A nanobody against a Streptomyces carrier domain-containing protein

The binder covers a patch of helices and loops on a carrier domain-containing protein from Streptomyces, where hydrophobic side chains lie among small polar and acidic ones. All structures and binding effects here are model predictions, not experimental findings.

Target sequence: MSQLPEQEEVSRIILEGLRDKLFLDGVTVDTNLVEPGLIDSAGFIRLFIVLEEEFDIEVTAHDLSLDRFQTVRSISEFVIAKRRRTVASESSVDAGRA

Starting nanobody: QVQLVESGGGSVQAGGSLRLSCAASGKTSRIFLLGWFRQAPGKEREGVAALDLIFGKTYYADSVKGRFTVSLDNAKNTVYLQMNSLKPEDTALYYCAAGTGIDGDVLDPSLYDYWGQGTQVTVSA

Co-folded model of the target and the binder:
């Protein structure tokens, strides 16, 4: 299915960002980032910058939910949903809404 | 561009209570840190309380712990400072502040990008 390859690609990019930009090794798509304190507030802001740069999306205060940012899997779902809204809003024709 | 407007200041006798409000408006989408600061005459501005919006964590200066409580009403875009057991030493101009980053001491004014005009709190003996 087309969503599984996209989710795998998005998750891979996020995992690479955690390793390369936040220096977190050994993280999987289901590792809890929040409850054990693995990422602090400054770390999440750096992660938001990675997401905005890699996926051409905007992360705002209205997006904040600890449930949404618990794991790479849930962050990937958020990214995919944001990308779909961004692509739809950039359309020069409304024909794609149906 | 963020606008912050404080209200709720006034005069009260020692042992009394006040609740300050700070209404936020404008482009608040990138605000991740909210804080309350105060400045007494002849003193430097000091952090009183802060709220980290990513984790919902609150921070307080030692001088106000157990007496002051910071909270947020997301529906009204309003942050509050409940001040109980007020002392003459709490007399100051109180400022609401907002920041886009949380890299450092959240009670340090240098983390905050937007500031209100302040509301006066006066506590008489």
């Amino acid at each position: 299915m087309s969503q599984l390859p996209e989710q795998e690609e998005v998750s891979r990019i996020i995992l690479e960002g955690l390793r390369d930009k936040l220096f977190l090794d050994g993280v999987t798509v289901d590792t809890n980032l929040v409850e054990p304190g693995l990422i602090d507030s400054a770390g999440f802001i750096r992660l938001f910058i990675v997401l905005e740069e890699e996926f051409d999306i905007e992360v705002t205060a209205h997006d904040l939910s600890l449930d949404r940012f618990q794991t790479v899997r849930s962050i990937s779902e958020f990214v995919i949903a944001k990308r779909r809204r961004t692509v739809a809003s950039e359309s020069s024709v409304d024909a794609g809404r149906a | 561009q963020v606008q912050l407007v404080e209200s709720g200041g006034g005069s009260v006798q020692a042992g009394g209570s006040l609740r300050l409000s700070c209404a936020a408006s404008g482009k608040t989408s990138r605000i991740f840190l909210l804080g309350w600061f105060r400045q007494a005459p002849g003193k430097e501005r000091e952090g009183v309380a802060a709220l980290d919006l990513i984790f919902g964590k609150t921070y307080y200066a030692d001088s106000v712990k157990g007496r002051f409580t910071v909270s947020l009403d997301n529906a009204k875009n309003t942050v509050y400072l409940q001040m109980n057991s007020l002392k003459p030493e709490d007399t100051a101009l109180y400022y609401c502040a907002a920041g886009t980053g949380i890299d450092g001491d959240v009670l340090d004014p240098s983390l905050y990008d937007y500031w209100g005009q302040g509301t006066q709190v006066t506590v008489s003996a």

Numbering runs sequentially along each chain, not by an antibody scheme. Each mutant is made from the incumbent, the best design so far, and compared with it. Substituted residues always belong to the binder.

(1) L53D+F55E alters CDR2, where Leu53 grazes target Leu64 and Phe55 rests against target Val34, Asp40, Ser41, Phe44 and Leu66. From what the model says, the pair likely diminishes binding. No reliable pose emerges. Two new carboxylates probably suit this largely hydrophobic, partly acidic surface poorly.

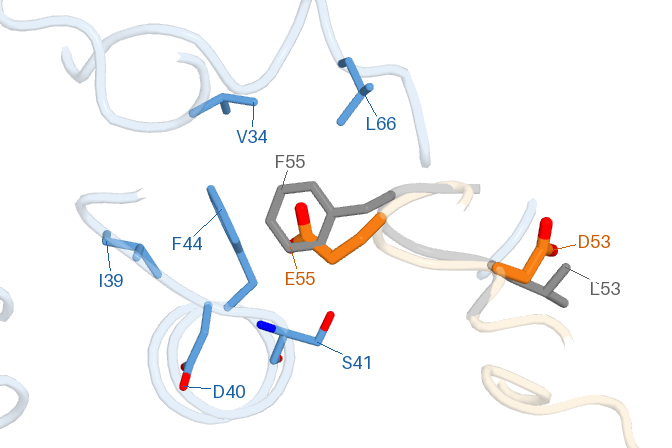
L53D+F55E overlaid on the earlier pose near target Asp40, Phe44 and Leu66, with old side chains gray, new ones orange and target residues blue. These views use one predicted model apiece and draw its polar contacts as dashes; only those that persist from model to model count as bonds in the text.

(2) F32N+L53Y replaces Phe32 of CDR1, which lies against target Thr60, Ala61 and Leu64, along with the peripheral Leu53. The predicted outcome is a large loss of binding. The mutant cannot be placed with confidence; a small amide may be a poor substitute for the ring at 32.

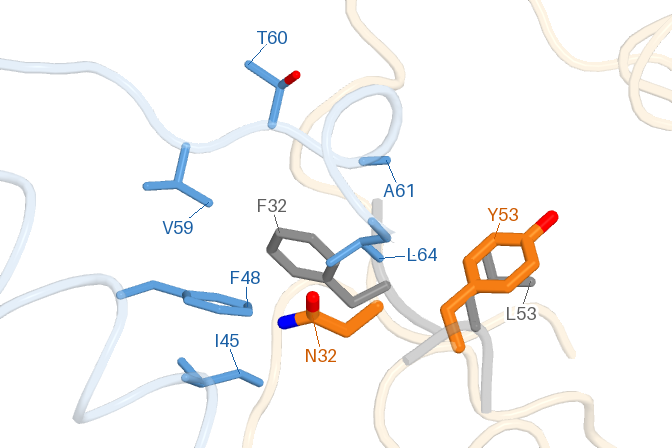
F32N+L53Y overlaid on the earlier pose near target Thr60, Ala61 and Leu64.

(3) D52T+T100F changes Asp52 of CDR2, hydrogen-bonded to target Ser41, and Thr100 of CDR3, which brushes target Ile45. What this does to predicted binding is reduce it. The pose is uncertain, but threonine may be too short to preserve the hydrogen bond.

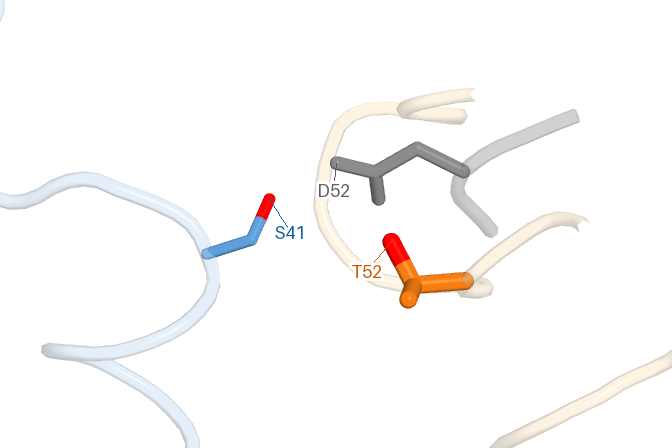
D52T beside target Ser41.

(4) S29K+I54L involves CDR1 Ser29, which touches target Thr60 and bonds backbone to backbone with Ala61, and CDR2 Ile54, which meets target Ser41, Phe44 and Ile45. Compared with the incumbent, it produces looser modelled binding. No dependable pose results. Leucine keeps the hydrophobicity, so its different branching, or the lysine, may be responsible.

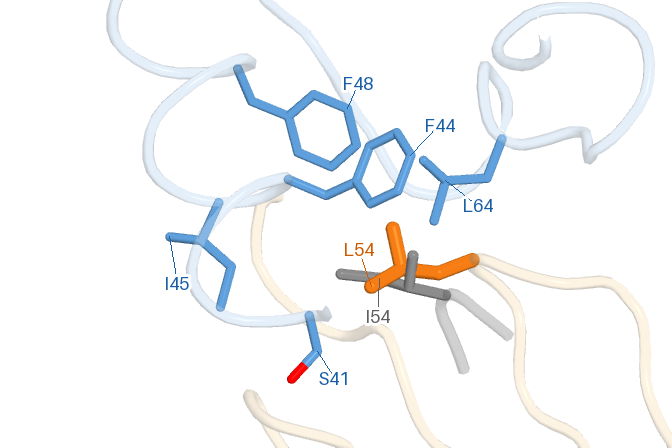
I54L among target Ser41, Phe44 and Ile45.

(5) S29F+D52E enlarges both the serine beside target Thr60 and the aspartate bonded to target Ser41. The model suggests that binding likely weakens. With no settled pose, crowding at either site is only a conjecture.

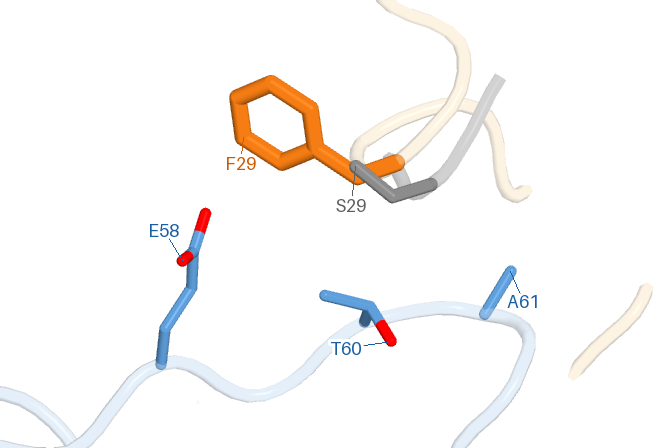
S29F near target Glu58, Thr60 and Ala61.

(6) I54T+F55I changes the neighboring CDR2 residues that share target Ser41 and Phe44. The computed outcome is no real change in binding, and the incumbent stays. The pose differs, however: Thr54 contacts target Ala81, Lys82 and Arg85, with a backbone hydrogen bond to Lys82, while Ile55 meets Arg85. The tie therefore does not show that the original site tolerates these residues.

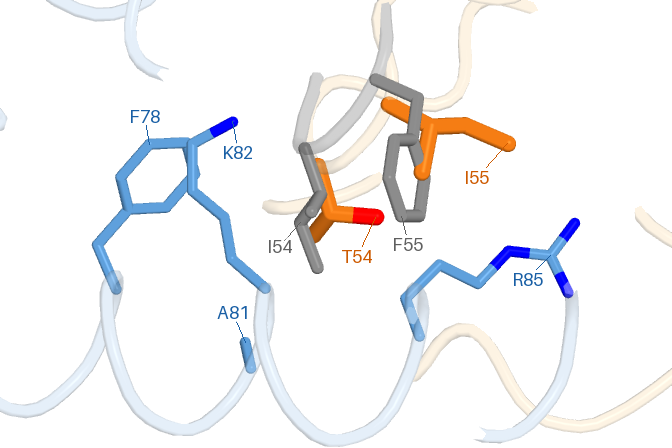
I54T+F55I near target Ala81, Lys82 and Arg85, with the old binder overlaid on the new pose.

(7) I54L+G101P changes the isoleucine against target Phe44 and Ile45, and CDR3 Gly101, which only skims Ile45. Its predicted effect is to reduce binding, and no trustworthy pose is found. This second setback with Leu54 hints at a preference for isoleucine's shape, although proline could also distort CDR3.

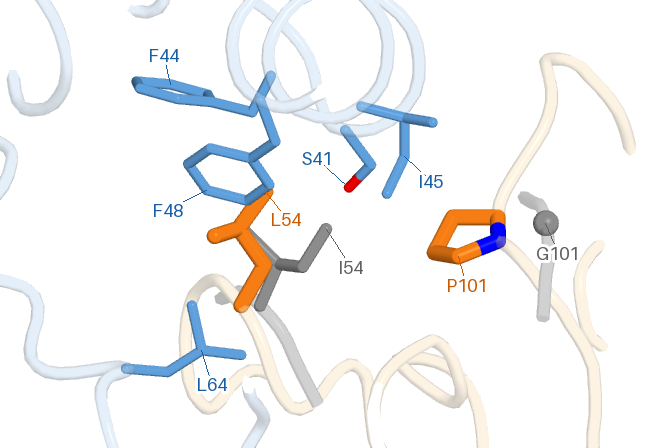
I54L+G101P with target Phe44, Ile45 and Phe48.

(8) D52L+F55M replaces the hydrogen-bond partner of target Ser41 and the ring spanning target Val34, Phe44 and Leu66. Relative to the incumbent, it gives looser computed binding. Its placement is unresolved, but leucine's inability to hydrogen-bond through its side chain is a plausible cause.

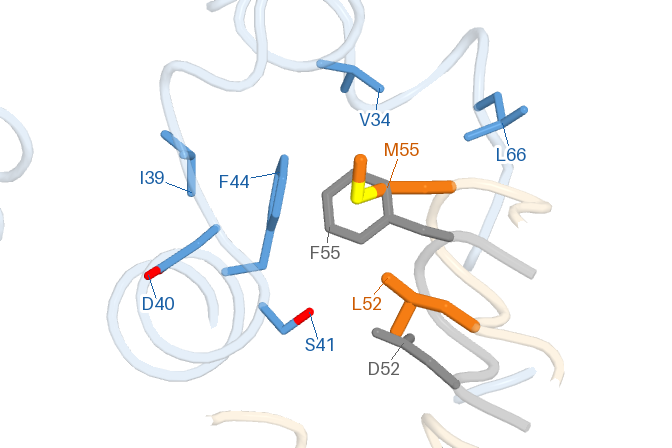
D52L+F55M near target Ser41, Phe44 and Leu66.

(9) R30K+F32W alters CDR1, where Arg30 forms salt bridges with target Glu52 and Glu58, and Phe32 contacts target Thr60, Ala61 and Leu64. According to the model, it likely enhances binding, and it becomes the incumbent. Lys30 keeps the Glu52 bridge, gives up Glu58 and hydrogen-bonds to the backbone of target Val59. Trp32 adds target Ile45, Phe48 and Val59 to the earlier contacts, while binder Ile54 gains Leu64. The larger ring probably fills the space between helix and loop better, though either substitution could contribute.

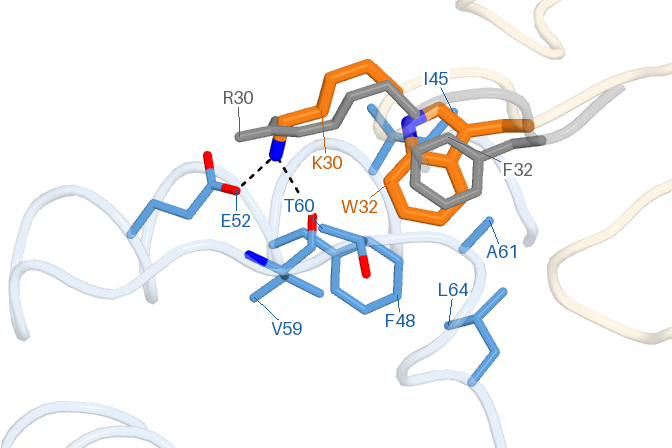
R30K+F32W with target Ile45, Phe48, Glu52 and Val59.

(10) S29P+D52G changes the residues hydrogen-bonded to target Ala61 and Ser41, respectively. The predicted outcome is a steep loss of binding, with no credible pose. Proline may disturb the backbone pairing, and glycine has no side chain to offer Ser41.

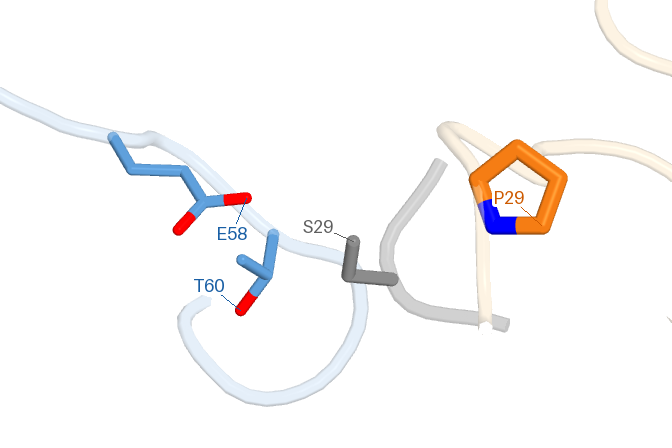
S29P overlaid on the earlier pose near target Glu58 and Thr60.

(11) W32Y+I102S replaces the tryptophan reaching from target Ile45 to Leu64, and CDR3 Ile102, which sits against target Ser41 and Ile45. What it does to modelled binding is reduce it sharply. The pose is indeterminate. Both replacements are smaller and carry a hydroxyl, probably leaving Ile45 with less hydrophobic cover.

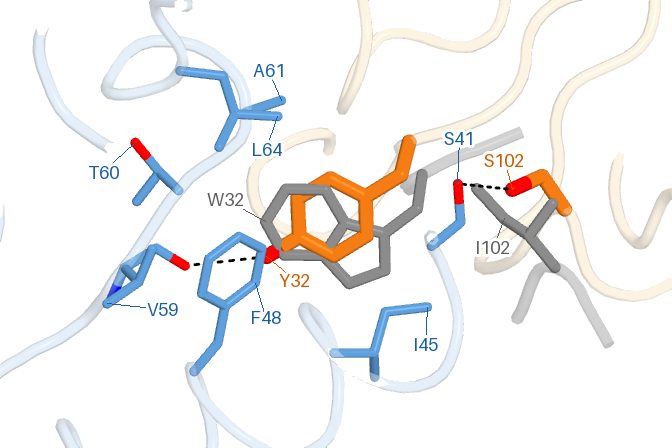
W32Y+I102S around target Ser41, Ile45 and Phe48.

(12) F55L+L111R changes the ring against target Val34, Asp40, Ser41, Phe44 and Leu66, and a CDR3 leucine with no lasting target contact. It produces tighter predicted binding and is carried forward. Leu55 keeps all those partners except Leu66, binder Ile54 loses target Leu64, and Arg111 makes no stable contact. The contacts do not explain the gain, but they suggest that position 55 need not be aromatic.

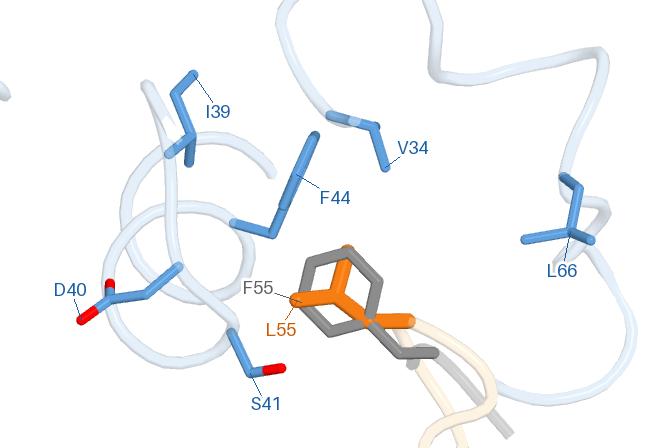
F55L with target Val34, Asp40, Phe44 and Leu66.

(13) W32F+L55F restores the starting residues where Trp32 touches target Ile45, Phe48, Val59, Thr60, Ala61 and Leu64, and Leu55 lies by target Phe44. From what the model says, it likely diminishes binding. Phe55 regains Leu66, while Phe32 loses only Val59. Reaching Val59 may thus be tryptophan's particular advantage, although the two reversions cannot be separated.

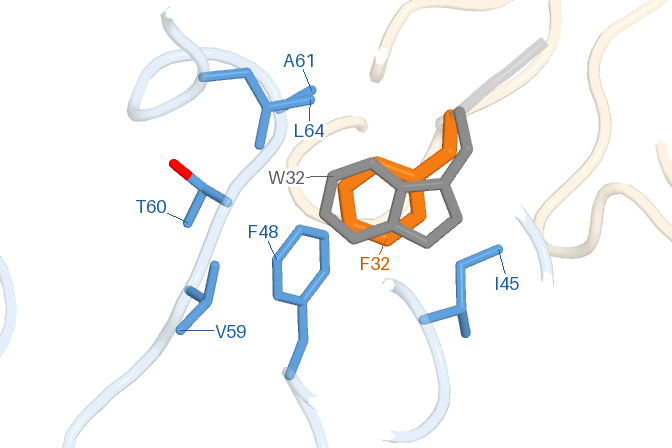
W32F among target Ile45, Phe48, Val59 and Leu64.

(14) S29N+K30T changes the serine paired with the target Ala61 backbone and the lysine linked to target Glu52 and Val59. The computed outcome is a large loss of binding. No convincing pose remains, possibly because short, neutral threonine cannot form the salt bridge.

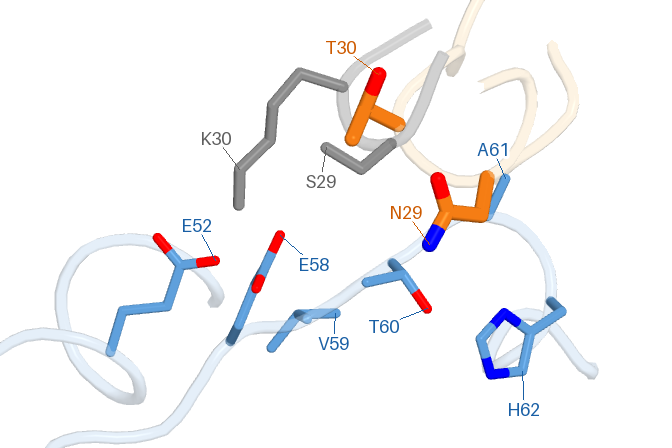
S29N+K30T near target Glu52, Val59 and Ala61.

(15) S29G+L53A trims the side chains that touch target Thr60 and, lightly, Leu64. The effect on predicted binding is to reduce it greatly. The model settles on no pose. So large a loss from modest contacts suggests that these residues may help shape their loops.

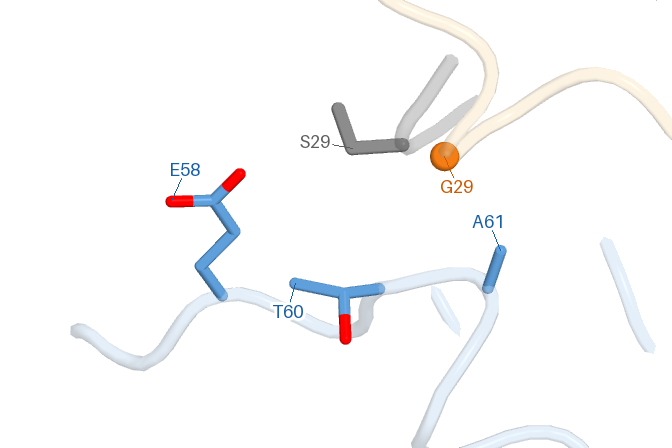
S29G beside target Glu58, Thr60 and Ala61.

(16) S29E+G101Y replaces the serine at target Thr60 and Ala61 and the glycine at the edge of target Ile45. Compared with the incumbent, it produces tighter modelled binding and takes its place. Glu29 preserves the Thr60 contact and the backbone bond, and Tyr101 still only grazes Ile45. These unchanged contacts leave the gain unexplained.

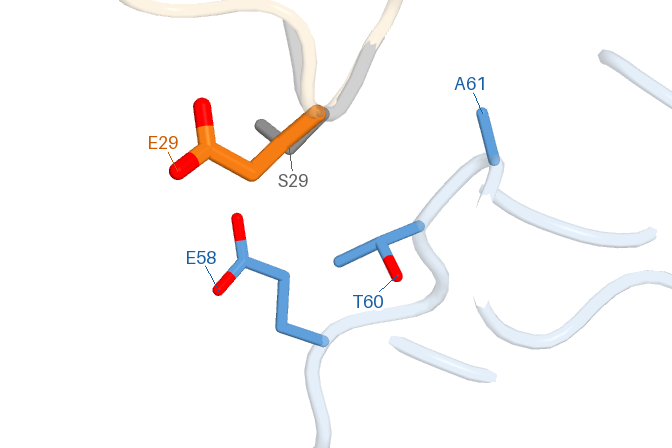
S29E beside target Glu58, Thr60 and Ala61.

(17) L53Q+I54K changes Leu53, at the fringe of target Leu64, and Ile54, which now lies against target Phe44, Ile45 and Phe48. The model indicates that binding likely falls steeply, and offers no reliable pose. Burying lysine's charge among these hydrophobic residues would probably be costly.

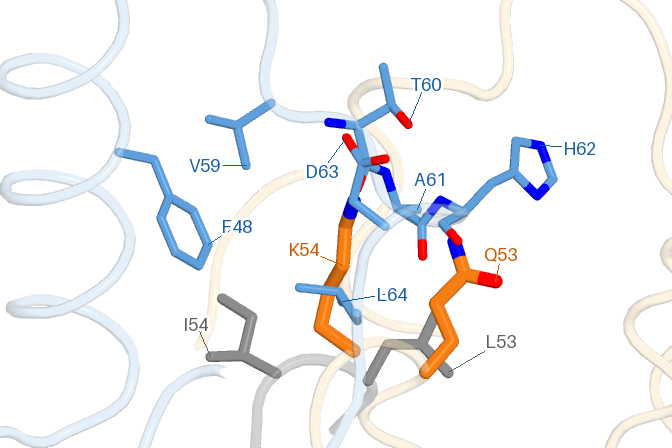
L53Q+I54K overlaid on the earlier pose near target Phe48, Asp63 and Leu64.

(18) D52E+I102F enlarges the aspartate bonded to target Ser41 and the isoleucine against Ser41 and Ile45. The predicted outcome is a severe loss of binding. Both new residues keep the same partners, so contacts alone do not account for it; the added bulk may strain the fit around Ser41.

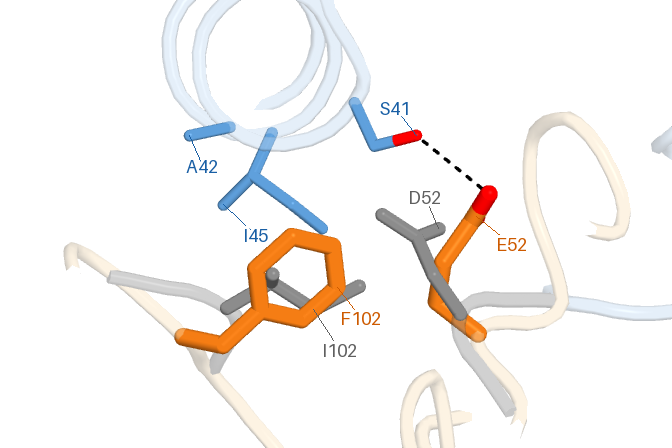
D52E+I102F near target Ser41, Ala42 and Ile45, with the old binder overlaid on the new pose.

(19) L53V+I54M changes the leucine skirting target Leu64 and the isoleucine on target Phe44, Ile45 and Phe48. What it does to computed binding is reduce it substantially. Val53 still brushes Leu64, Met54 trades Ile45 for Leu64, and binder Trp32 loses target Val59. Hydrophobicity alone seems insufficient here, and the reshaped CDR2 may unsettle the tryptophan.

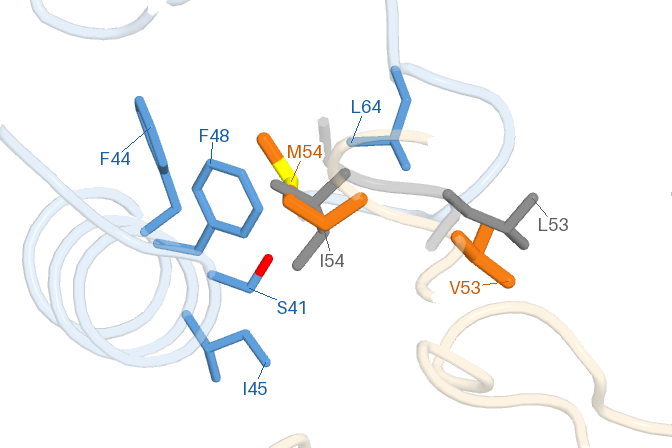
L53V+I54M with target Phe44, Ile45, Phe48 and Leu64.

The best design overall is mutant 16, carrying S29E+R30K+F32W+F55L+G101Y+L111R. It is predicted to bind far better than the starting nanobody, with moderate confidence in the modelled interface.

Final sequence: QVQLVESGGGSVQAGGSLRLSCAASGKTEKIWLLGWFRQAPGKEREGVAALDLILGKTYYADSVKGRFTVSLDNAKNTVYLQMNSLKPEDTALYYCAAGTYIDGDVLDPSRYDYWGQGTQVTVSA

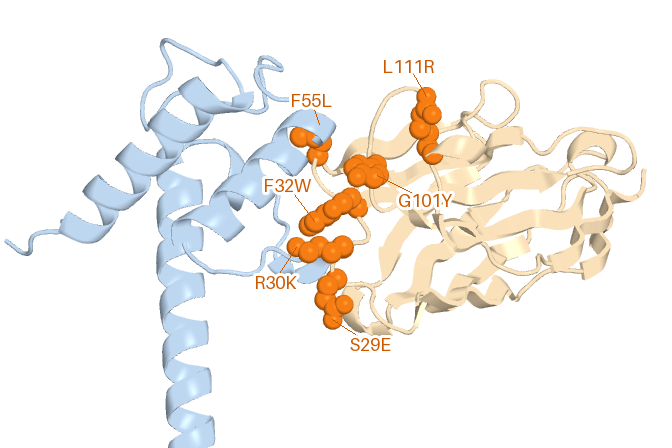
The final complex, with the target pale blue, the binder pale orange and side chains that differ from the start as orange spheres.

The predictions favor a hydrophobic center with polar anchors, though paired substitutions make each individual preference an inference. At the center, binder position 32 does best with tryptophan spanning target Ile45, Phe48, Val59 and Leu64. Position 54 favors isoleucine against target Phe44, Ile45 and Phe48, position 55 leucine beside Asp40, Ser41 and Phe44, and position 102 isoleucine on Ser41 and Ile45. The anchors are a positive side chain at binder position 30 for target Glu52, aspartate at 52 for target Ser41, and a backbone hydrogen bond from position 29, serine or glutamate, to target Ala61.

The predictions argue against charges at binder positions 53 to 55, smaller polar residues at 32 or 102, and added bulk at 52 and 102. They also favor keeping Leu53: its contact is slight, yet every mutant that replaces it is predicted to bind less well.